A nanobody against an ABC transporter domain-containing protein

The target is an ABC transporter domain-containing protein, of which the chain used here may be a single domain.

Target sequence: MIEFERVTKKYGNVIALDDVSLSLEKGKIIGVLGANGSGKSTFLKLIAGLVFPTKGKVLVDGMEVTRKISGKVAYLSELDAYYDSFTVQDMLEFYASQFSDFHKEKAHDILEFMEIQPDKKIRQLSKGGRGRAKIAFTLAREAPILLMDEPLSGLDPMVRESIVKGLISFVDLERQTIVMTTHEIDEVEPLLDEAIFLRDGKVAERVHVDELRETSRDSVVNRLKKIYKGEERP

Starting nanobody sequence: QVQLVESGGGLVQSGDSLRLSCTASGRFVDLFAYGWYRQAPGKRRELVADIYLDDSTRYADSVKGRFTISRDNTKDTVYLQMNSLKPEDTAVYYCNAGAAGFGQEYWGKGTQVTVSS

Computed backbone of the complex, before any changes:
């Protein structure tokens, strides 16, 4: 469904992804994990068509990803641009104008669930309120692929819990695939079907989370620690 | 409303250079990725070049090495530098834009480029 074919992405002399090949199955929640600078955000941006690979290609349902992929993908960015005077309702109307698959009624249901009033200006929301609103607009898309770049970053535990509950309540895993990056591994691990560990722009390891726990009696956090310790013995 | 206005087209001779401009106005235009397309008489509109938010680029094979897409975000303007022009480059050139990941596309009205032998 999502395929990386020998993908390299460079920014000047910095290699963000280095010859990455893999396939992501439909209907899964997939974590892309690693330290800052490991290529996590670049990995998502390539699927979202926000950037173009230096070498190789990314495919969604057999079609090469370009800047015009948006009908297949809903993207939640760690950093958003908002106008000072926009209300939550104004932003909802904007998304409805930009995406034919945006469901206004679902957006209102999710905003109600998140306790966000549509007539509030974006600048009047707390950081947590803005995070909840961004999730609502993303989940109101009926796109088959949901991409979430650090959806929990910089938020307090109560806001993070509400976002996790929103994901459980409003995502249709029979029709939708989630690919997310996060540093909040403990909070998302129970949701993950698979984890992909990035290091220095390469796939260091890929695991099925249930098999990791059941067969190896290990955790995603512990596996990440092992990968970044760099212990190699003949 | 988002509007794209192309300029810089004209009549030139084979081998000449020409620079097209596309100025964007409206909400969220600084979040857009942009592209140049062209349409010759009786032909379908075809990609010429794309520029992404990180300034990475993609070119049609027929223009690689001759054309360069670039942008100046401080002016909300995208450029197409066309060098070593050929008669087969004769077309109406259109600016295309949209917020990457947002889906809605915008098109300019186009600017004519005519390359005589």

The site takes in the target's strand residues K9 and Y11, loop stretches at G49 to F52 and T66 to S70, and a largely aromatic region that includes Y82, Y83, F86, F94, Y95 and F99. Numbering is sequential along each chain and follows no antibody scheme. All structures and binding effects described here come from computation, not from experiment. Each candidate is made from the best design so far, the reference, and compared with it.

The first candidate carries F102K in the nanobody's CDR3, where the phenylalanine lies against the target's F94, Q98 and F99. The edit is predicted to destabilize the complex severely. The lysine leaves those residues and rests by the target's S70 and G71. A flexible, charged chain is probably a poor substitute for a ring among aromatic neighbors, and the starting design remains the reference.

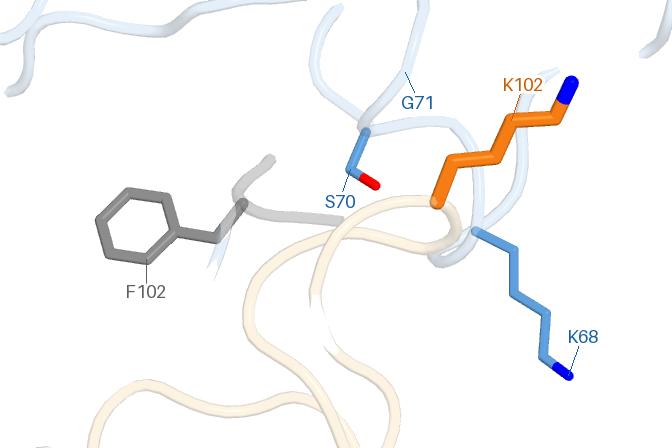
F102K near target K68, S70 and G71, with the old binder laid onto the new pose, the old side chain gray, the new one orange and target residues blue. These views use one predicted model apiece and draw its polar contacts as dashes; the text follows the consensus of the predictions, so the two can differ.

In CDR1, F28S replaces a phenylalanine that touches the target's Y83, F86, M91 and F94 and makes a backbone hydrogen bond to Y83. This is predicted to stabilize the complex, and the candidate becomes the reference. The serine has no steady partner. The nanobody's R27 also loses target F86, and its Q104 and Y106 lose hydrogen bonds to target Q98, while its F102 gains target Y95. So many losses hardly explain an improvement, though removing one ring may let F102 settle better into the same aromatic region.

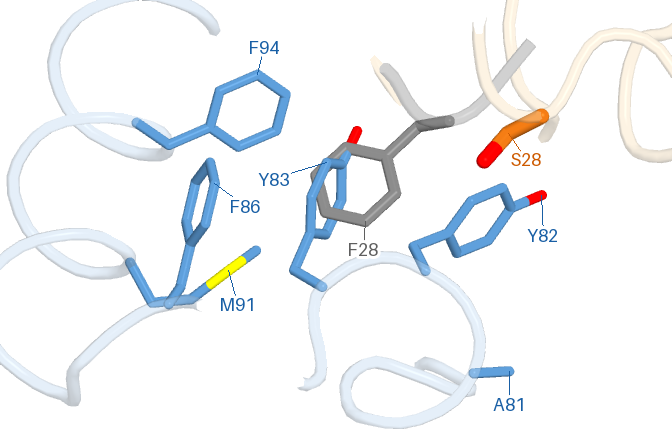
F28S with target Y82, Y83, F86, M91 and F94.

L53N and D54V come together in CDR2. The leucine only grazes the target's L50, whereas the aspartate forms a salt bridge with target K9, hydrogen-bonds to Y11 and lies against Y11 and V51. The pair is predicted to destabilize the complex greatly and is dropped. No reliable pose emerges. Valine can make neither of the aspartate's polar bonds, which is a likely cause, but the two edits cannot be separated.

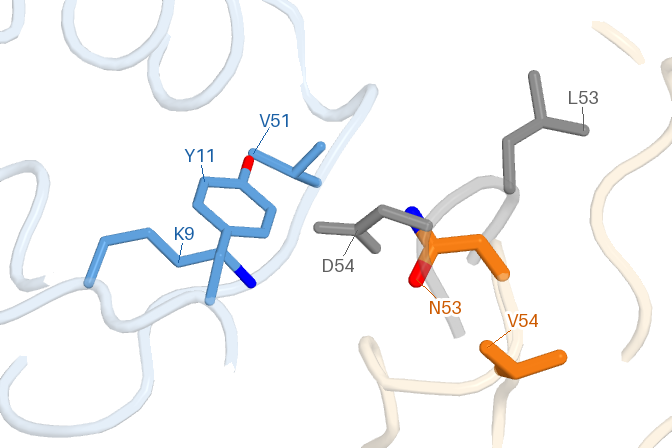
L53N and D54V with target K9, Y11 and V51, the variant laid onto the earlier design's pose.

A100Y enlarges a CDR3 alanine that, in the reference, just brushes the target's L50. The prediction is that it destabilizes the complex, so the alanine stays. The tyrosine does reach the target's L50 and Y75, and the contacts alone give no reason for the setback. Fitting a large ring here may cost more than the added surface returns.

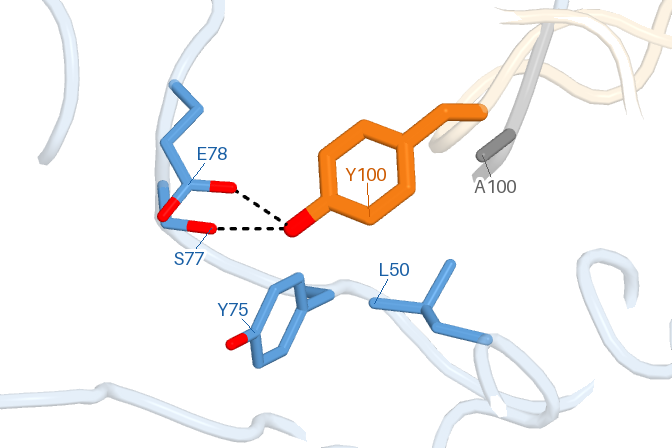
A100Y with target L50, Y75, S77 and E78.

The next candidate combines S56W and F102Y. In CDR2, the serine hydrogen-bonds to the target's K9 and to the backbone of F52, and also rests on F52; the CDR3 phenylalanine touches target F94, Y95, Q98 and F99. Together the edits are predicted to destabilize the complex sharply, and neither is kept. The tryptophan touches target F52 and T54 but makes neither hydrogen bond, and the tyrosine retains only F99. The nanobody's R58 loses target T66, while its L53 and A100 gain contacts with target L50 and A48. Either edit could be responsible, since each gives up much of what its position provided.

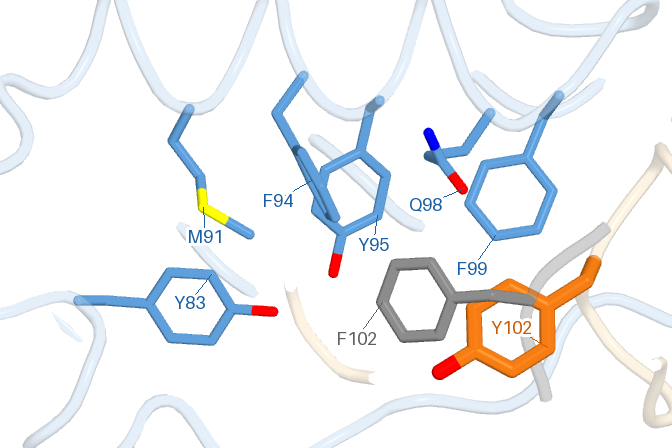
F102Y with target F94, Y95, Q98 and F99.

R58Y changes a CDR2 arginine that lies across the target's F52 and T66. Predicted stability is essentially unchanged, and the reference keeps its arginine. The tyrosine holds on to F52 but not T66. Both side chains can offer a flat face to a phenyl ring, which may matter more here than charge.

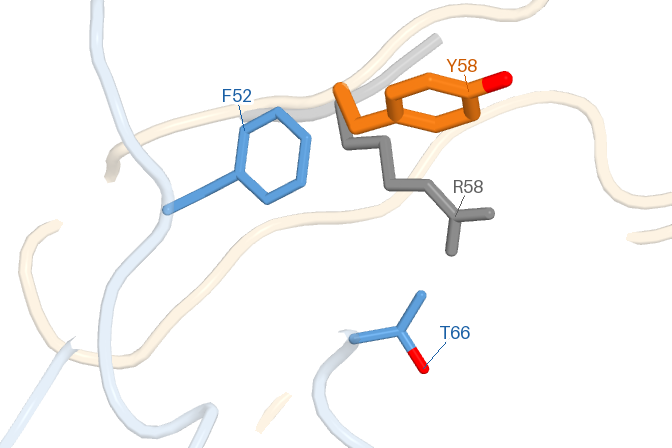
R58Y with target F52 and T66.

Also in CDR2, Y52K replaces a tyrosine that contacts the target's G49, L50, V51, F52, T66 and R67 and hydrogen-bonds to the R67 backbone. A large destabilization of the complex is predicted, and the edit is discarded. The variant cannot be placed on the target with confidence. Lysine presumably cannot fill the space of the ring, and it would bring a positive charge close to target R67.

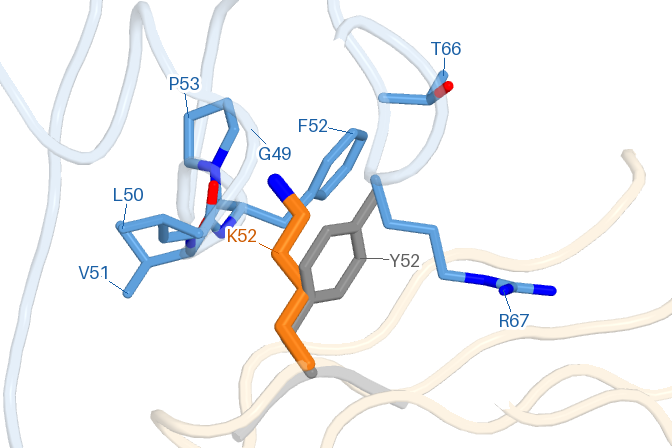
Y52K with target G49 to F52, T66 and R67, the variant laid onto the earlier design's pose.

N96I alters a CDR3 asparagine that hydrogen-bonds to the target's R67. It is predicted to destabilize the complex heavily, so the asparagine is retained. Here too the binding pose is uncertain. A branched hydrocarbon has no acceptor to offer the arginine, and may leave that charge poorly satisfied within the interface.

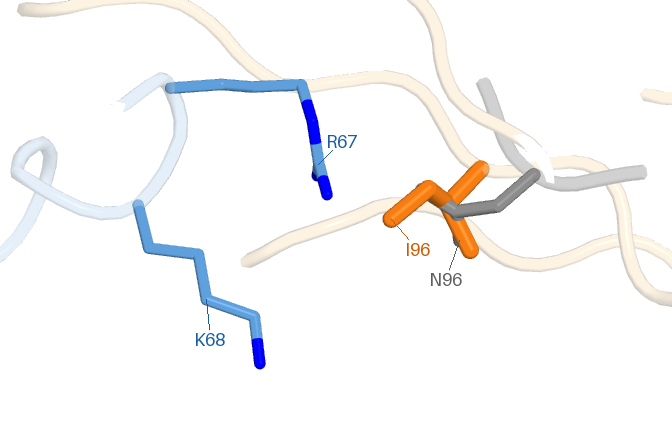
N96I with target R67 and K68.

A33V and F102W pair an edit in CDR1, where the alanine makes only glancing contact with the target's R67, with one at the CDR3 ring that meets target F94, Y95, Q98 and F99. This candidate is predicted to destabilize the complex markedly and is set aside. The valine touches target L50 and R67, but the tryptophan keeps only F99. Elsewhere, the nanobody's R27 and L53 gain contacts, while its Y52 loses target T66 and its S56 loses the bond to the target's F52 backbone. I suspect the tryptophan, whose losses mirror those of tyrosine at this position, although neither ring is tested alone.

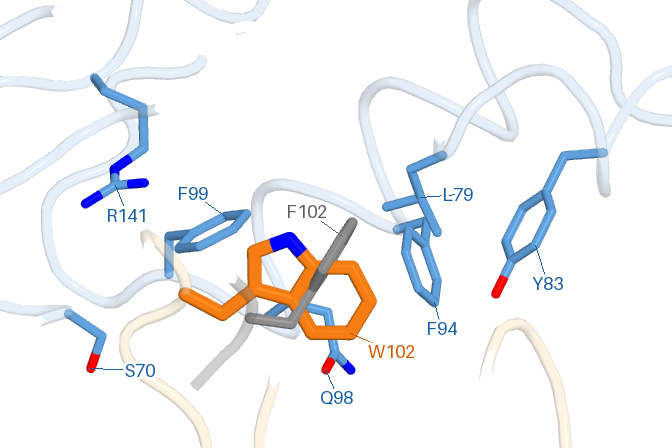
F102W with target L79, Y83, F94, Q98 and F99.

With L31D, an aspartate takes the place of a CDR1 leucine that leans on the target's Y82. The complex is predicted to be destabilized, and the leucine stays. The aspartate finds no lasting contact, and the nanobody's F102 loses target F94, Y95 and Q98, although its L53 gains a backbone hydrogen bond to target L50. The leucine may both cover the tyrosine and help seat F102, jobs for which a small charged group is ill suited.

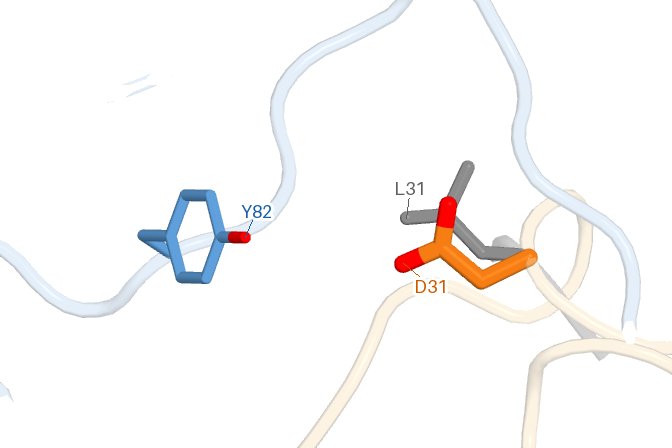
L31D with target Y82.

D50Q and S56G both fall in CDR2. The aspartate lies against the target's R67 in a salt bridge, and the serine bonds to target K9 and the F52 backbone. The two are predicted to destabilize the complex strongly and are not carried forward. There is no trustworthy pose to inspect. Glutamine removes the charge and glycine the hydroxyl, and either loss might be enough.

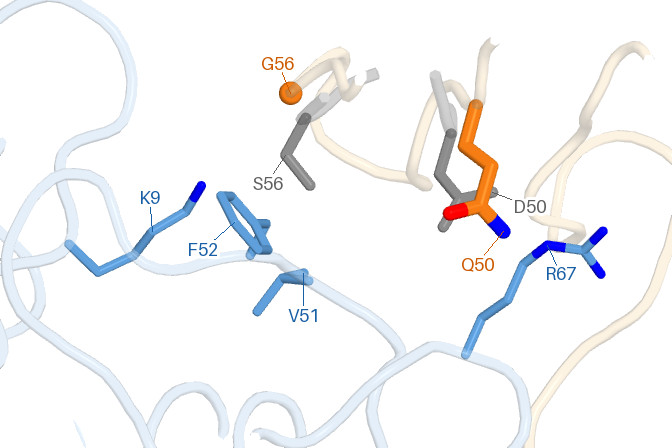
D50Q and S56G with target K9, V51, F52 and R67.

S56Y changes that same serine alone, with its hydrogen bonds to the target's K9 and F52 backbone. The edit is predicted to destabilize the complex greatly, leaving the reference as it is. The tyrosine still touches F52, but both bonds vanish, the pose shifts, and the nanobody's F102 loses target Q98. The position seems to need a hydroxyl close to the main chain, and tyrosine holds its own too far out.

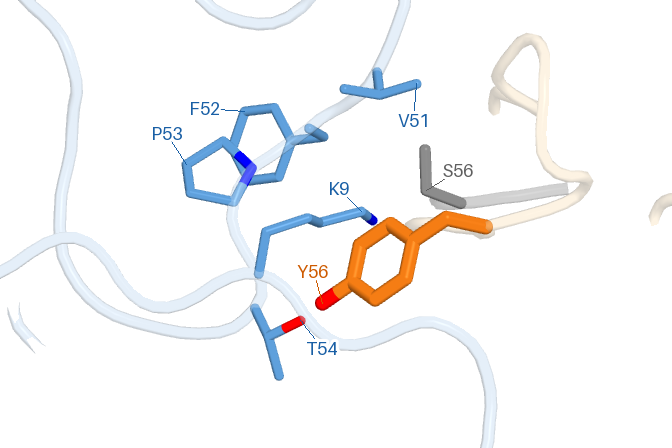
S56Y with target K9, V51, F52 and T54.

Another candidate joins Y34F in CDR1 with G103P in CDR3. The tyrosine has only marginal contact with the target's R67, as does the glycine with target S70, Q98 and F99. The pair is predicted to stabilize the complex, and both edits pass into the new reference. The phenylalanine remains at the margin of R67, while the proline now sits against Q98 and F99. Proline adds nonpolar surface and may stiffen the loop next to the nanobody's F102, but a contribution from Y34F cannot be excluded.

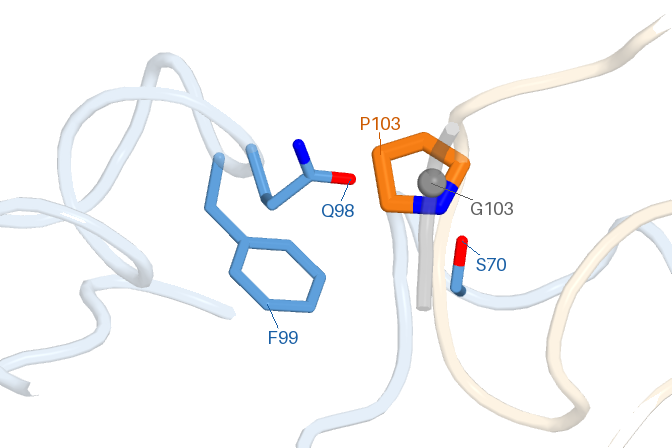
G103P with target S70, Q98 and F99.

A33L and G98N approach the target's R67 from CDR1 and CDR3. In this reference the alanine rests against the arginine, and the glycine scarcely reaches it. Stabilization of the complex is predicted, making this candidate the reference. The leucine lies along R67, and the asparagine hydrogen-bonds to both its backbone and its side chain. The nanobody's framework Y37 gains a hydrogen bond to R67 as well, and its L53 gains a backbone bond to target L50. Enclosing the arginine more fully probably helps, though the credit belongs to the pair.

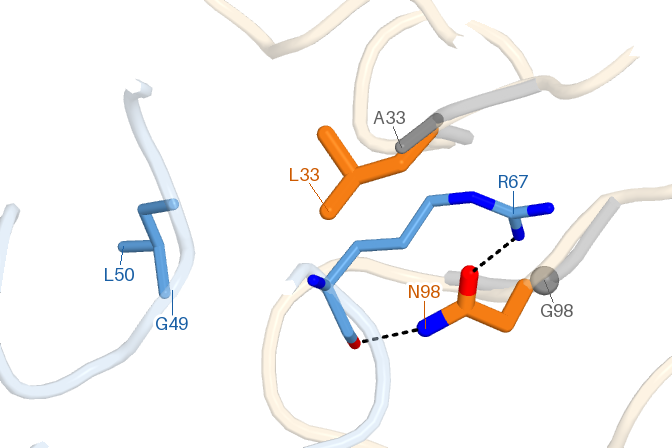
A33L and G98N with target G49, L50 and R67.

S28T adds a methyl group to the CDR1 serine, which by now touches the target's Y82. This is predicted to destabilize the complex, so the serine is kept. The threonine has no consistent contact with the target. Since serine also fares better than phenylalanine, a small, unbranched residue may best suit the shape of this loop.

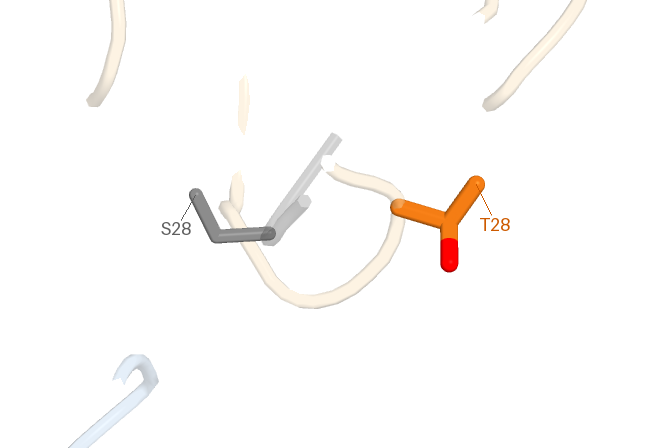
S28T, with the old binder laid onto the new pose and no target residue close enough to be drawn.

D50Q is next combined with S56I, replacing the CDR2 aspartate that pairs with the target's R67 and the serine that bonds to target K9 and F52. The combination is predicted to destabilize the complex severely and is dropped. Its placement on the target is unresolved. Losing these polar bonds is the plausible cause, but D50Q never appears without an edit to the serine, so its own cost is unknown.

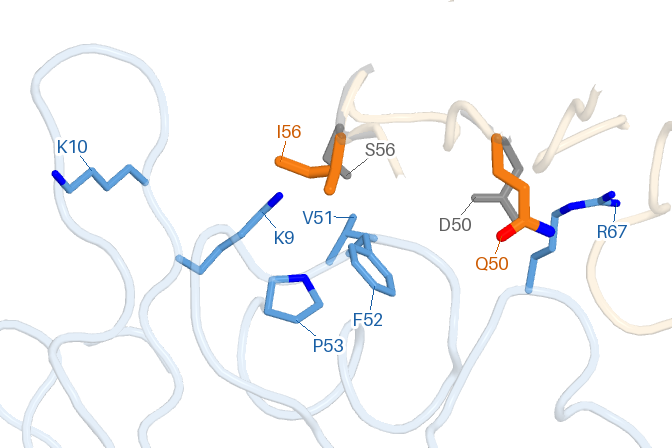
D50Q and S56I with target K9, V51, F52 and R67, the variant laid onto the earlier design's pose.

L33Y puts a ring in place of the CDR1 leucine lying along the target's R67. For this edit the prediction is a large destabilization of the complex, and the leucine remains. The tyrosine touches target L50 and R67 and hydrogen-bonds to the G49 backbone. However, the nanobody's L53 and N98 lose their bonds to the backbones of target L50 and R67, and its S56 no longer rests on target F52. The ring is probably too bulky, making its own contacts at its neighbors' expense.

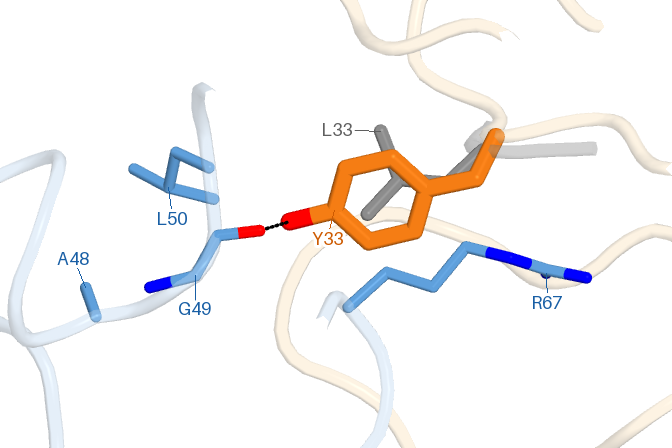
L33Y with target A48, G49, L50 and R67.

The best design overall carries F28S, A33L, Y34F, G98N and G103P. It is predicted to form a far more stable complex than the starting nanobody, and its interface is modelled with confidence.

Final nanobody sequence: QVQLVESGGGLVQSGDSLRLSCTASGRSVDLFLFGWYRQAPGKRRELVADIYLDDSTRYADSVKGRFTISRDNTKDTVYLQMNSLKPEDTAVYYCNANAAGFPQEYWGKGTQVTVSS

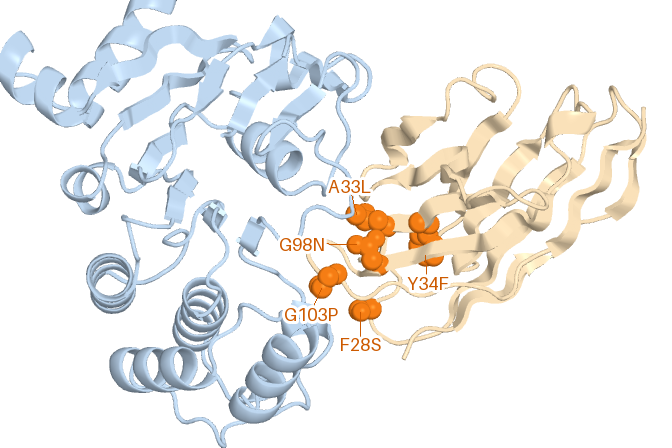
The whole final complex, with the target pale blue, the binder pale orange and side chains that differ from the start as orange spheres.

The predictions favor a binder that surrounds the target's R67, with an aspartate at binder position 50, asparagines at 96 and 98, and a leucine at 33. Beside these, binder Y52 supplies a broad aromatic face to the target's G49 to F52 loop, while binder D54 and S56 provide short polar groups for target K9, Y11 and the F52 backbone. The target's aromatic region is best served by phenylalanine at binder position 102, with proline at 103, leucine at 31 and a small serine at 28. Binder position 58 accepts either arginine or tyrosine. The support is firmest where single edits isolate a position, and these argue against lysine at 52 or 102, aspartate at 31, isoleucine at 96, threonine or phenylalanine at 28, and tyrosine at 33, 56 or 100, even where the larger side chain makes new contacts.